Q: The target is a PARP-type domain-containing protein from Bacteroidaceae, with this sequence: MPKEINRRKPIARKQHKCNFCGGIIEKGEKYDNATLEFDGTVYTWKSHLHCLNIASEIDDYDEEGISEDDFATWINEYVHDNHYDDEIDDICVEWQNKSIPELAKMIDKELHIELK

The starting binder is a nanobody: DVQLVESGGGLVQPGGSLRLSCAASGRTFSNNLMGWFRQAPGKEREFVVAIARDRIIDDAVSLEGRFTISRDNAKNTVYLQINSLRPEDTAVYYCASNVKVIRGRARRPEGYDYWGQGTLVTVSS

The two are predicted to dock like this:
């Protein structure tokens, strides 16, 4: 597991790239900004708050942590597991043709509603 | 609501095999997370295996692949094939379900909203 050196949740003063979904953290958006260390290397990991919430559900805390590819894989598996339509033998129409950033928002909204 | 009823438990000799069944009633089955747990006397409930749709998504390494899960959506039934039975496999076996599949929660009882009443498996020496 990467070691956390520092973590803040600032308001974005400019656009940033989310390291989980690859999408845009917009100016004015509250986001997670972590400084991490792994194997002697210090680096910054910026993420949407909703992407951080999703990442907490990924059971893959090996030495390197959760990559952008791991995140995308989990997103696609979640959609297949939960939103497959057997009548059309495909992902439900409402979930088709969505980018990983779009899917992450939809999943976060869904999980929050059901957990309440 | 989903109701789960386990069956197929009984008394078996070491080295034997059993197939447990979990019949589900209620509306949505094919997209449910389904899991098997077991509880030996005096022990906490232990994870065995979980399936999402048509794929095994997790299984307990300590069981060395002796337990196989399958699903028959036409019958709304999940099966647990238990092979090479040992005395330590003696337990009440529980079927569990959740309407949402979250793979990271599949190993924990808290990840499941619906539980059967259990079926007893006794492995005698």
């Amino acid at each position: 597991m990467p070691k956390e050196i520092n973590r803040r949740k600032p308001i974005a003063r400019k656009q940033h790239k989310c390291n989980f979904c690859g999408g845009i953290i917009e100016k004015g958006e509250k986001y997670d900004n972590a400084t991490l260390e792994f194997d002697g290397t210090v680096y910054t990991w910026k993420s949407h708050l909703h992407c951080l919430n999703i990442a907490s559900e990924i059971d893959d805390y090996d030495e390197e942590g959760i990559s952008e590819d791991d995140f995308a894989t989990w997103i696609n598996e979640y959609v297949h597991d939960n939103h497959y339509d057997d009548e059309i033998d495909d992902i439900c129409v409402e979930w088709q043709n969505k980018s990983i950033p779009e899917l992450a928002k939809m999943i976060d909204k869904e999980l929050h509603i059901e957990l309440k | 609501d989903v109701q789960l009823v386990e069956s197929g438990g009984g008394l078996v000799q070491p080295g034997g095999s059993l197939r447990l069944s979990c019949a589900a009633s209620g509306r949505t089955f094919s997209n449910n997370l389904m899991g098997w747990f077991r509880q030996a006397p005096g022990k906490e409930r232990e994870f065995v295996v979980a399936i999402a749709r048509d794929r095994i998504i997790d299984d307990a390494v300590s069981l060395e692949g002796r337990f196989t899960i399958s699903r028959d959506n036409a019958k709304n039934t999940v099966y647990l094939q238990i092979n090479s039975l040992r005395p330590e496999d003696t337990a009440v076996y529980y079927c569990a379900s959740n309407v949402k599949v979250i793979r990271g929660r599949a190993r924990r009882p808290e990840g499941y909203d619906y539980w059967g009443q259990g079926t007893l498996v006794t492995v005698s020496s």

How does it sit on the target?

A: The structures are predicted and the binding outcomes are computed from them, so nothing here is measured. Numbering runs sequentially along each chain, without an antibody scheme.

The binder's CDR3 loop lies against an acidic, largely helical surface. Its K100 rests on target Y78 and N82 and pairs with E110. Binder V101 touches target D81 and N82, while I102 lies against target E57 and L111. Binder R103 forms salt bridges with target E77 and D81, and R105 with target E57. From CDR2, R53 reaches target Y84 and D86.

Q: Take R to I at binder position 53, where the arginine lies against target Y84 and forms a salt bridge with D86. Is this mutant worse at binding than the parent sequence, meaning the best design so far?

A: Yes, it is predicted to be far worse. No reliable binding pose emerges. Isoleucine is shorter and uncharged, so losing the pairing with D86 is a likely cause. R53 stays.

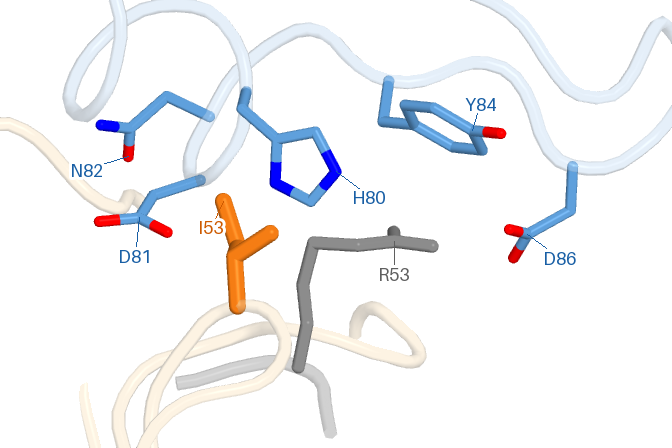
R to I at binder position 53, overlaid on the parent's pose, with the old side chain gray, the new one orange and target H80, D81, N82, Y84 and D86 blue. Here and below, any dashes link polar atoms that lie close in one sampled model; some don't hold up in repeat predictions, and the text doesn't count them.

Q: Binder R105 pairs with target E57. Is R to A at position 105 something I'd regret ordering?

A: Probably; predicted binding gets far worse, and the binder's placement becomes uncertain. Alanine's methyl group cannot replace a salt bridge that seems to anchor this part of CDR3.

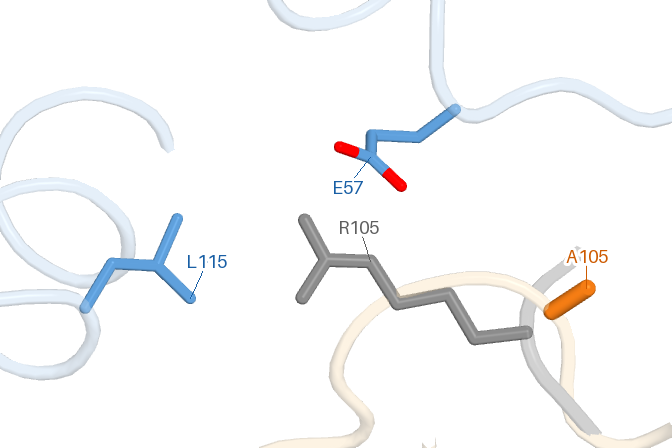
R to A at position 105, overlaid on the parent's pose, with target E57 and L115.

Q: Binder R103 pairs with target E77 and D81. Is R to N at position 103 an upgrade?

A: No, it's a large predicted downgrade, with no dependable pose. Asparagine can hydrogen-bond, but it presumably lacks the reach and charge to hold both acids.

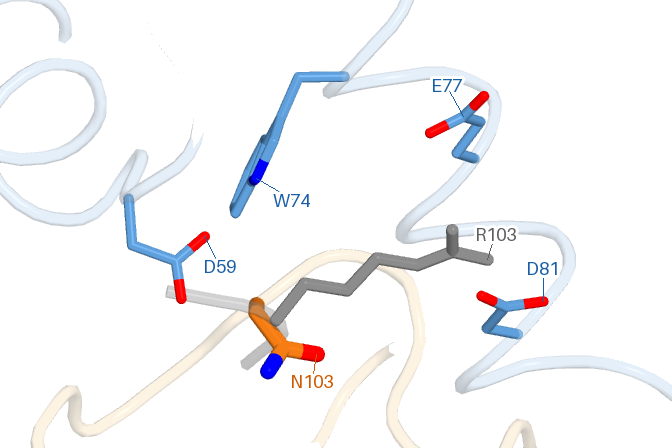
R to N at position 103, with target D59, W74, E77 and D81.

Q: Binder I102 sits against target E57 and L111. Tell me whether I to R at position 102 leaves binding better or worse.

A: Far worse, in the prediction, and the mutant finds no convincing fit. Despite the nearby acids, the spot beside L111 probably needs a nonpolar side chain.

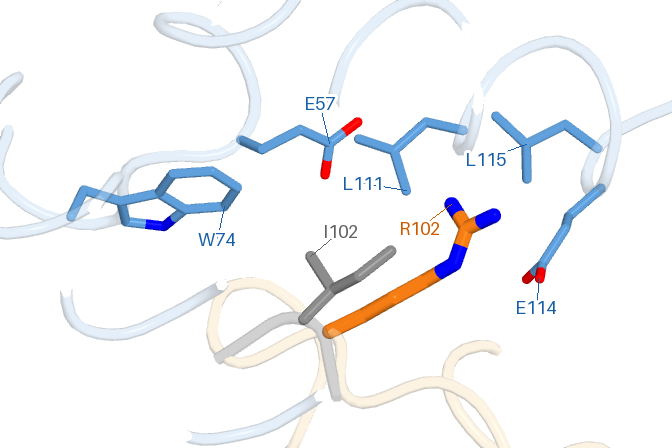
I to R at position 102, overlaid on the parent's pose, with target E57, W74, L111, E114 and L115.

Q: K to N at position 100 replaces the lysine touching target Y78, N82 and E110. True or false: this mutant and the parent sequence bind about equally.

A: False; the mutant is expected to bind worse. Its contacts are uncertain, but asparagine gives up both the charge that pairs with E110 and the long carbon stem, and either could matter.

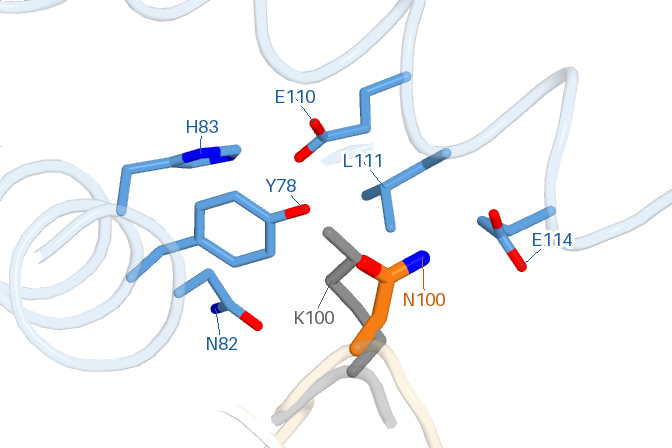
K to N at position 100, with target Y78, N82, H83, E110, L111 and E114.

Q: In CDR1, binder N31 only grazes target D81, N82 and Y84. Is binding gained or reduced with N to Y at position 31?

A: Neither; predicted binding is about unchanged. The tyrosine makes no consistent contact with the target, so its ring apparently adds nothing. The parent sequence keeps N31.

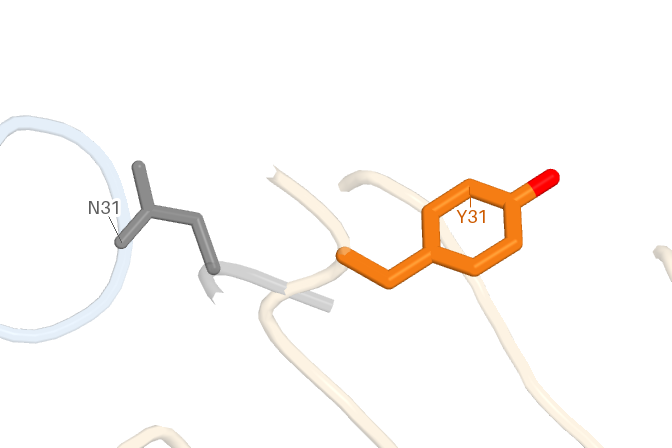
N to Y at position 31, with the parent overlaid on the mutant's pose and no target residue near enough to draw.

Q: Does N to D at position 31, that same lightly touching site, bind worse than the parent sequence?

A: No, it is computed to be roughly equivalent. The aspartate has no lasting contact, as might be expected at the interface's rim. Binder R105 now leans on target L115, without evident benefit, and the substitution is not kept.

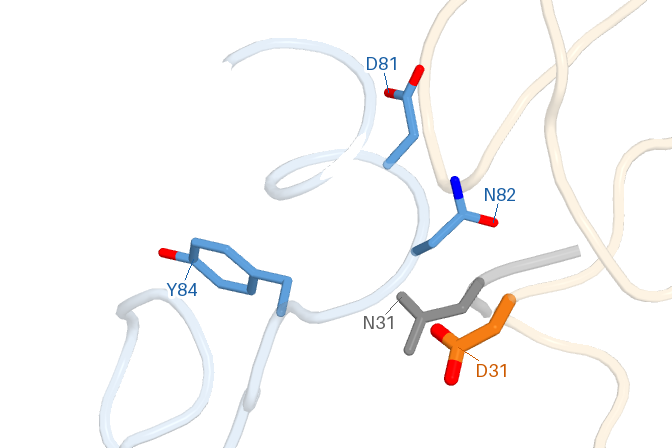
N to D at position 31, with target D81, N82 and Y84.

Q: Binder V101 rests on target D81 and makes a backbone hydrogen bond to N82. Would I regret ordering V to E at position 101?

A: Probably; modelled binding is much poorer, with no trustworthy pose. A negative charge beside D81 is likely repelled, which could also disturb the backbone bond.

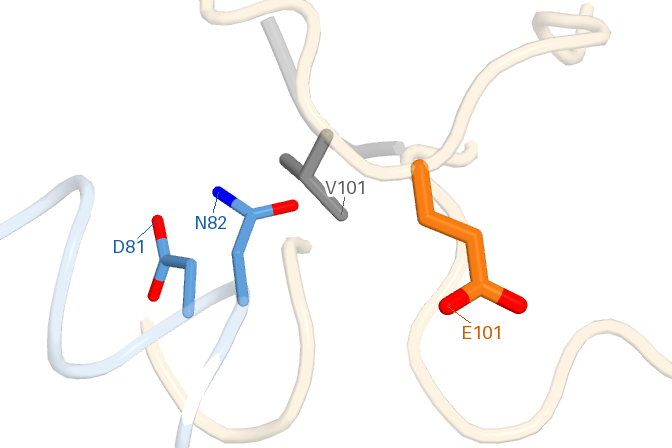
V to E at position 101, with target D81 and N82.

Q: In CDR2, binder A52 just brushes target D81. Is A to R at position 52 an upgrade?

A: No, it's a steep predicted downgrade, and the complex is poorly defined. Arginine's charge would suit D81, but there may be no room for so long a side chain.

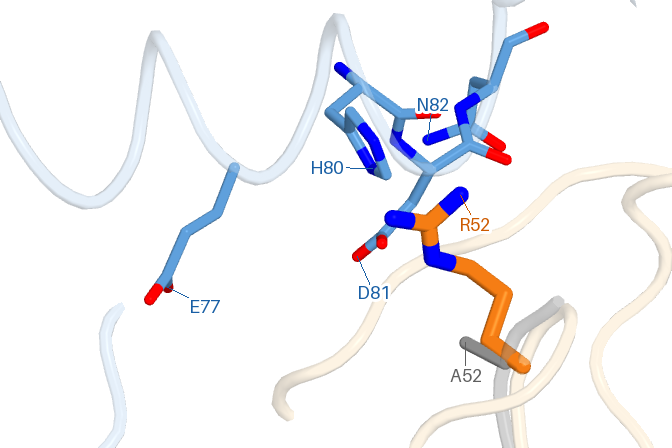
A to R at position 52, overlaid on the parent's pose, with target E77, H80, D81 and N82.

Q: Back at binder N31, with its faint contacts to target D81, N82 and Y84, tell me whether N to W at position 31 is better or worse.

A: Far worse, by prediction, with no clear placement. Tryptophan's double ring may not fit, though tyrosine is tolerated, so bulk alone is an incomplete explanation.

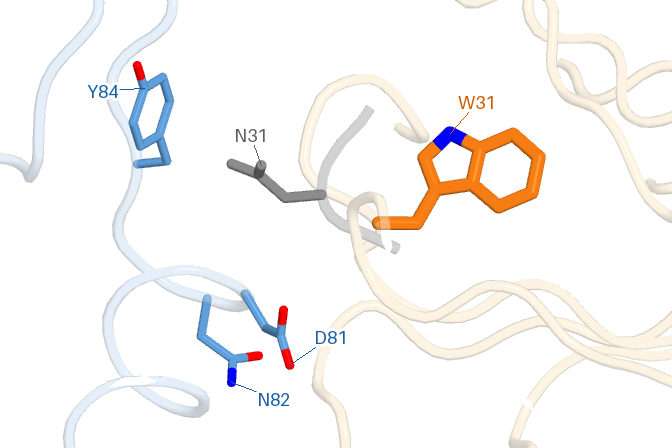
N to W at position 31, overlaid on the parent's pose, with target D81, N82 and Y84.

Q: Binder G104, in CDR3, scarcely meets target E57 and D59. Claim: G to P at position 104 leaves binding about equal. True or false?

A: False; the mutant is predicted to bind far worse and has no credible pose. Proline restricts the backbone and removes its amide hydrogen, perhaps distorting the loop between binder R103 and R105.

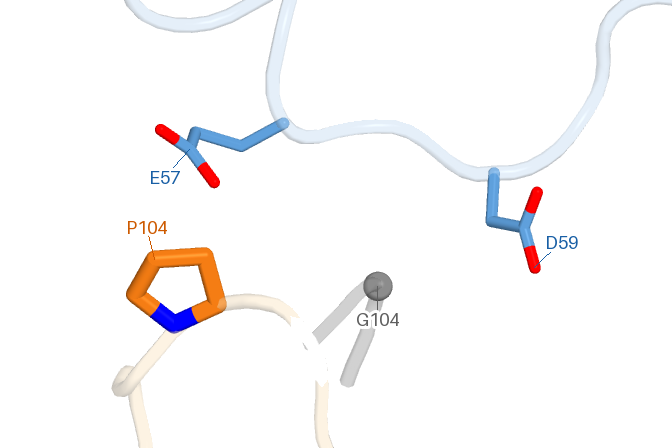
G to P at position 104, overlaid on the parent's pose, with target E57 and D59.

Q: Binder K100 still lies along target Y78 and N82 and pairs with E110. Is binding gained or reduced with K to Y at position 100?

A: Greatly reduced, in the prediction. The new contacts cannot be read with confidence, but the salt bridge is necessarily gone, and a rigid ring may fit poorly here.

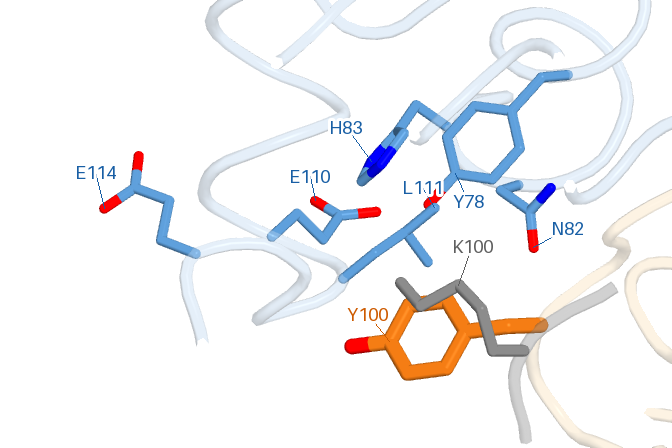
K to Y at position 100, with target Y78, N82, H83, E110, L111 and E114.

Q: G to S at position 104 adds a small side chain where glycine skims target E57 and D59. Is this mutant worse than the parent sequence?

A: No, it is predicted to be better. Serine nestles against E57 and hydrogen-bonds to both its side chain and its backbone. It seems small enough to add these bonds without upsetting the loop. This mutant becomes the parent sequence.

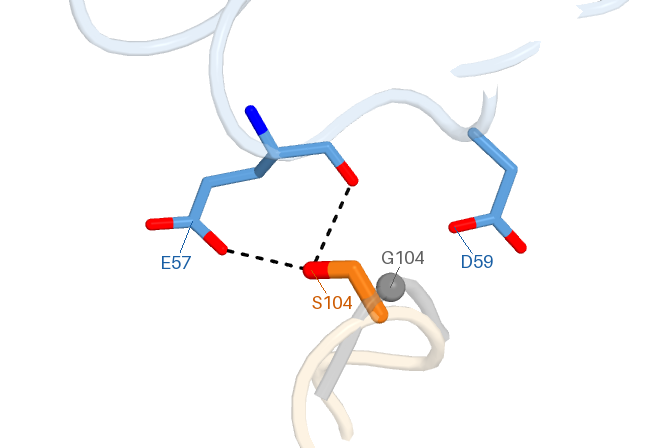
G to S at position 104, with target E57 and D59.

Q: With S104 in place, binder I102 still touches target E57 and L111. Would I regret I to Q at position 102?

A: Probably; computed binding falls sharply, leaving the pose in doubt. Glutamine fares like arginine, which suggests that polar side chains, charged or not, suit this spot poorly.

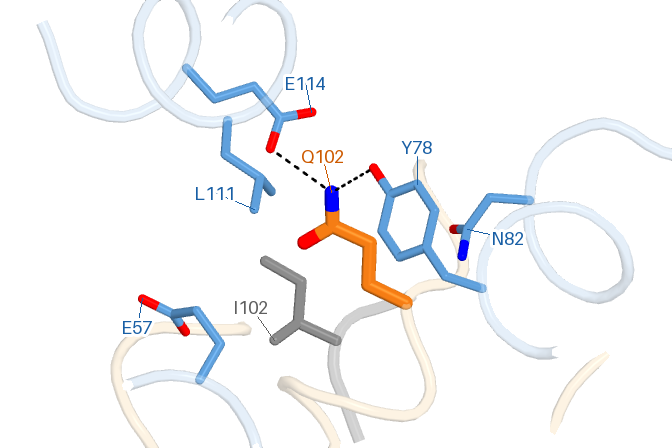
I to Q at position 102, with target E57, Y78, N82, L111 and E114.

Q: In this parent sequence, binder K100 makes a salt bridge with target E110. Is K to I at position 100 an upgrade?

A: Yes, it's a large predicted upgrade. Isoleucine lies against target E110 and E114, presumably along their carbon stems, while binder S104 loses its packing against E57 but keeps its hydrogen bonds. Given the asparagine and tyrosine results, the benefit likely comes from a compact, nonpolar fit rather than simply removing the charge. I100 joins S104 in the parent sequence.

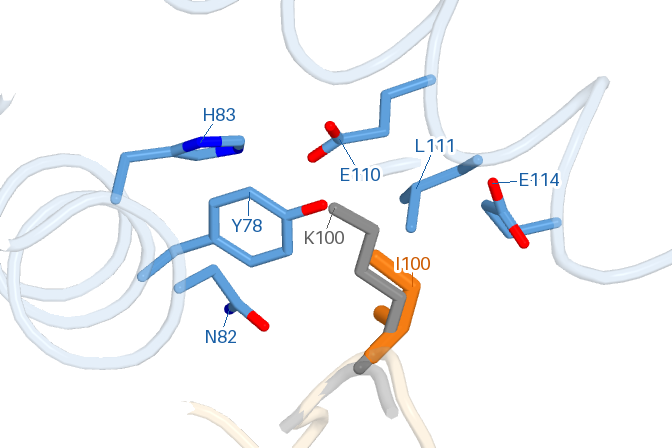
K to I at position 100, with target Y78, N82, H83, E110, L111 and E114.

Q: In CDR1, binder S30 hydrogen-bonds to target D86. Tell me whether S to I at position 30 leaves binding better or worse.

A: Far worse, as modelled. Isoleucine has no hydroxyl and hardly reaches D86. Binder R55 gains a salt bridge with target D81, but binder R53, V101 and I102 lose packing against target H80, N82 and E57, respectively. Trading the hydrogen bond for bulk may shift the whole binder. S30 stays.

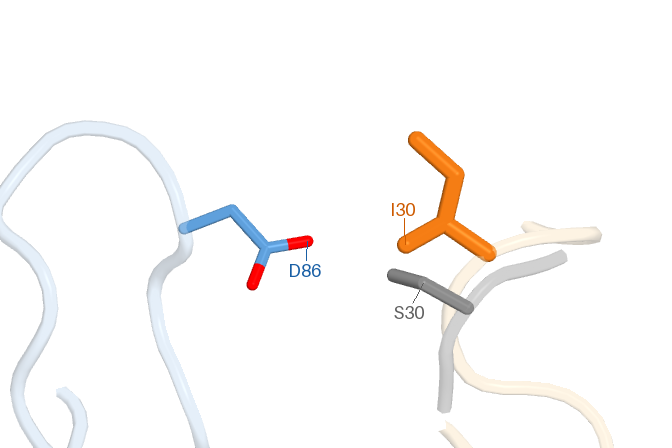
S to I at position 30, with target D86.

Q: Binder I100 rests on target E110 and E114. Claim: with I to R at position 100, the mutant and the parent sequence bind about equally. True or false?

A: False; the mutant is predicted to bind worse. Yet arginine lies against target Y78, N82 and L111, hydrogen-bonds to N82 and forms salt bridges with E110 and E114. Those contacts don't explain the drop, though stripping water from a charged group may cost more than they repay. I100 stays.

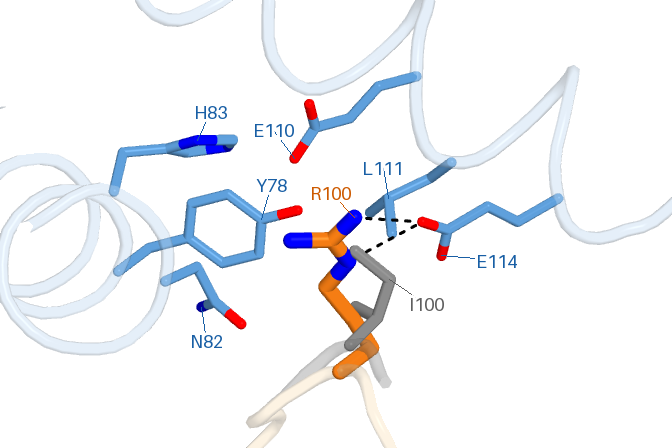
I to R at position 100, with target Y78, N82, H83, E110, L111 and E114.

Q: Which design comes out best overall?

A: The one carrying G to S at position 104 and K to I at position 100. It has a confidently modelled interface and is predicted to bind far better than the start. Its sequence is: DVQLVESGGGLVQPGGSLRLSCAASGRTFSNNLMGWFRQAPGKEREFVVAIARDRIIDDAVSLEGRFTISRDNAKNTVYLQINSLRPEDTAVYYCASNVIVIRSRARRPEGYDYWGQGTLVTVSS

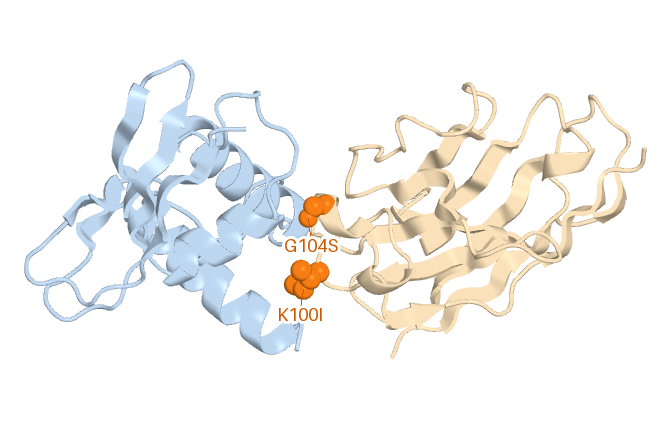
The final complex, with the target pale blue, the binder pale orange and the changed side chains, I100 and S104, as orange spheres.

Q: What does this target want from a binder?

A: The predictions favor an interface carried by binder positions 100 to 105, supported by CDR1 and CDR2. They favor arginines at specific acids: R53 at target D86, R103 at target E77 and D81, and R105 at target E57. They also favor a branched, nonpolar run of I100, V101 and I102, and small hydrogen-bonding serines at positions 30 and 104, facing target D86 and E57.

They disfavor removing those arginines, putting polar side chains at 100 to 102 or tyrosine at 100, and placing proline at 104, isoleucine at 30 or tryptophan at the otherwise tolerant position 31. Acidic as the surface is, arginine at 52, 100 or 102 lowers predicted binding relative to its parent sequence, so positive charge appears to help only where it fits.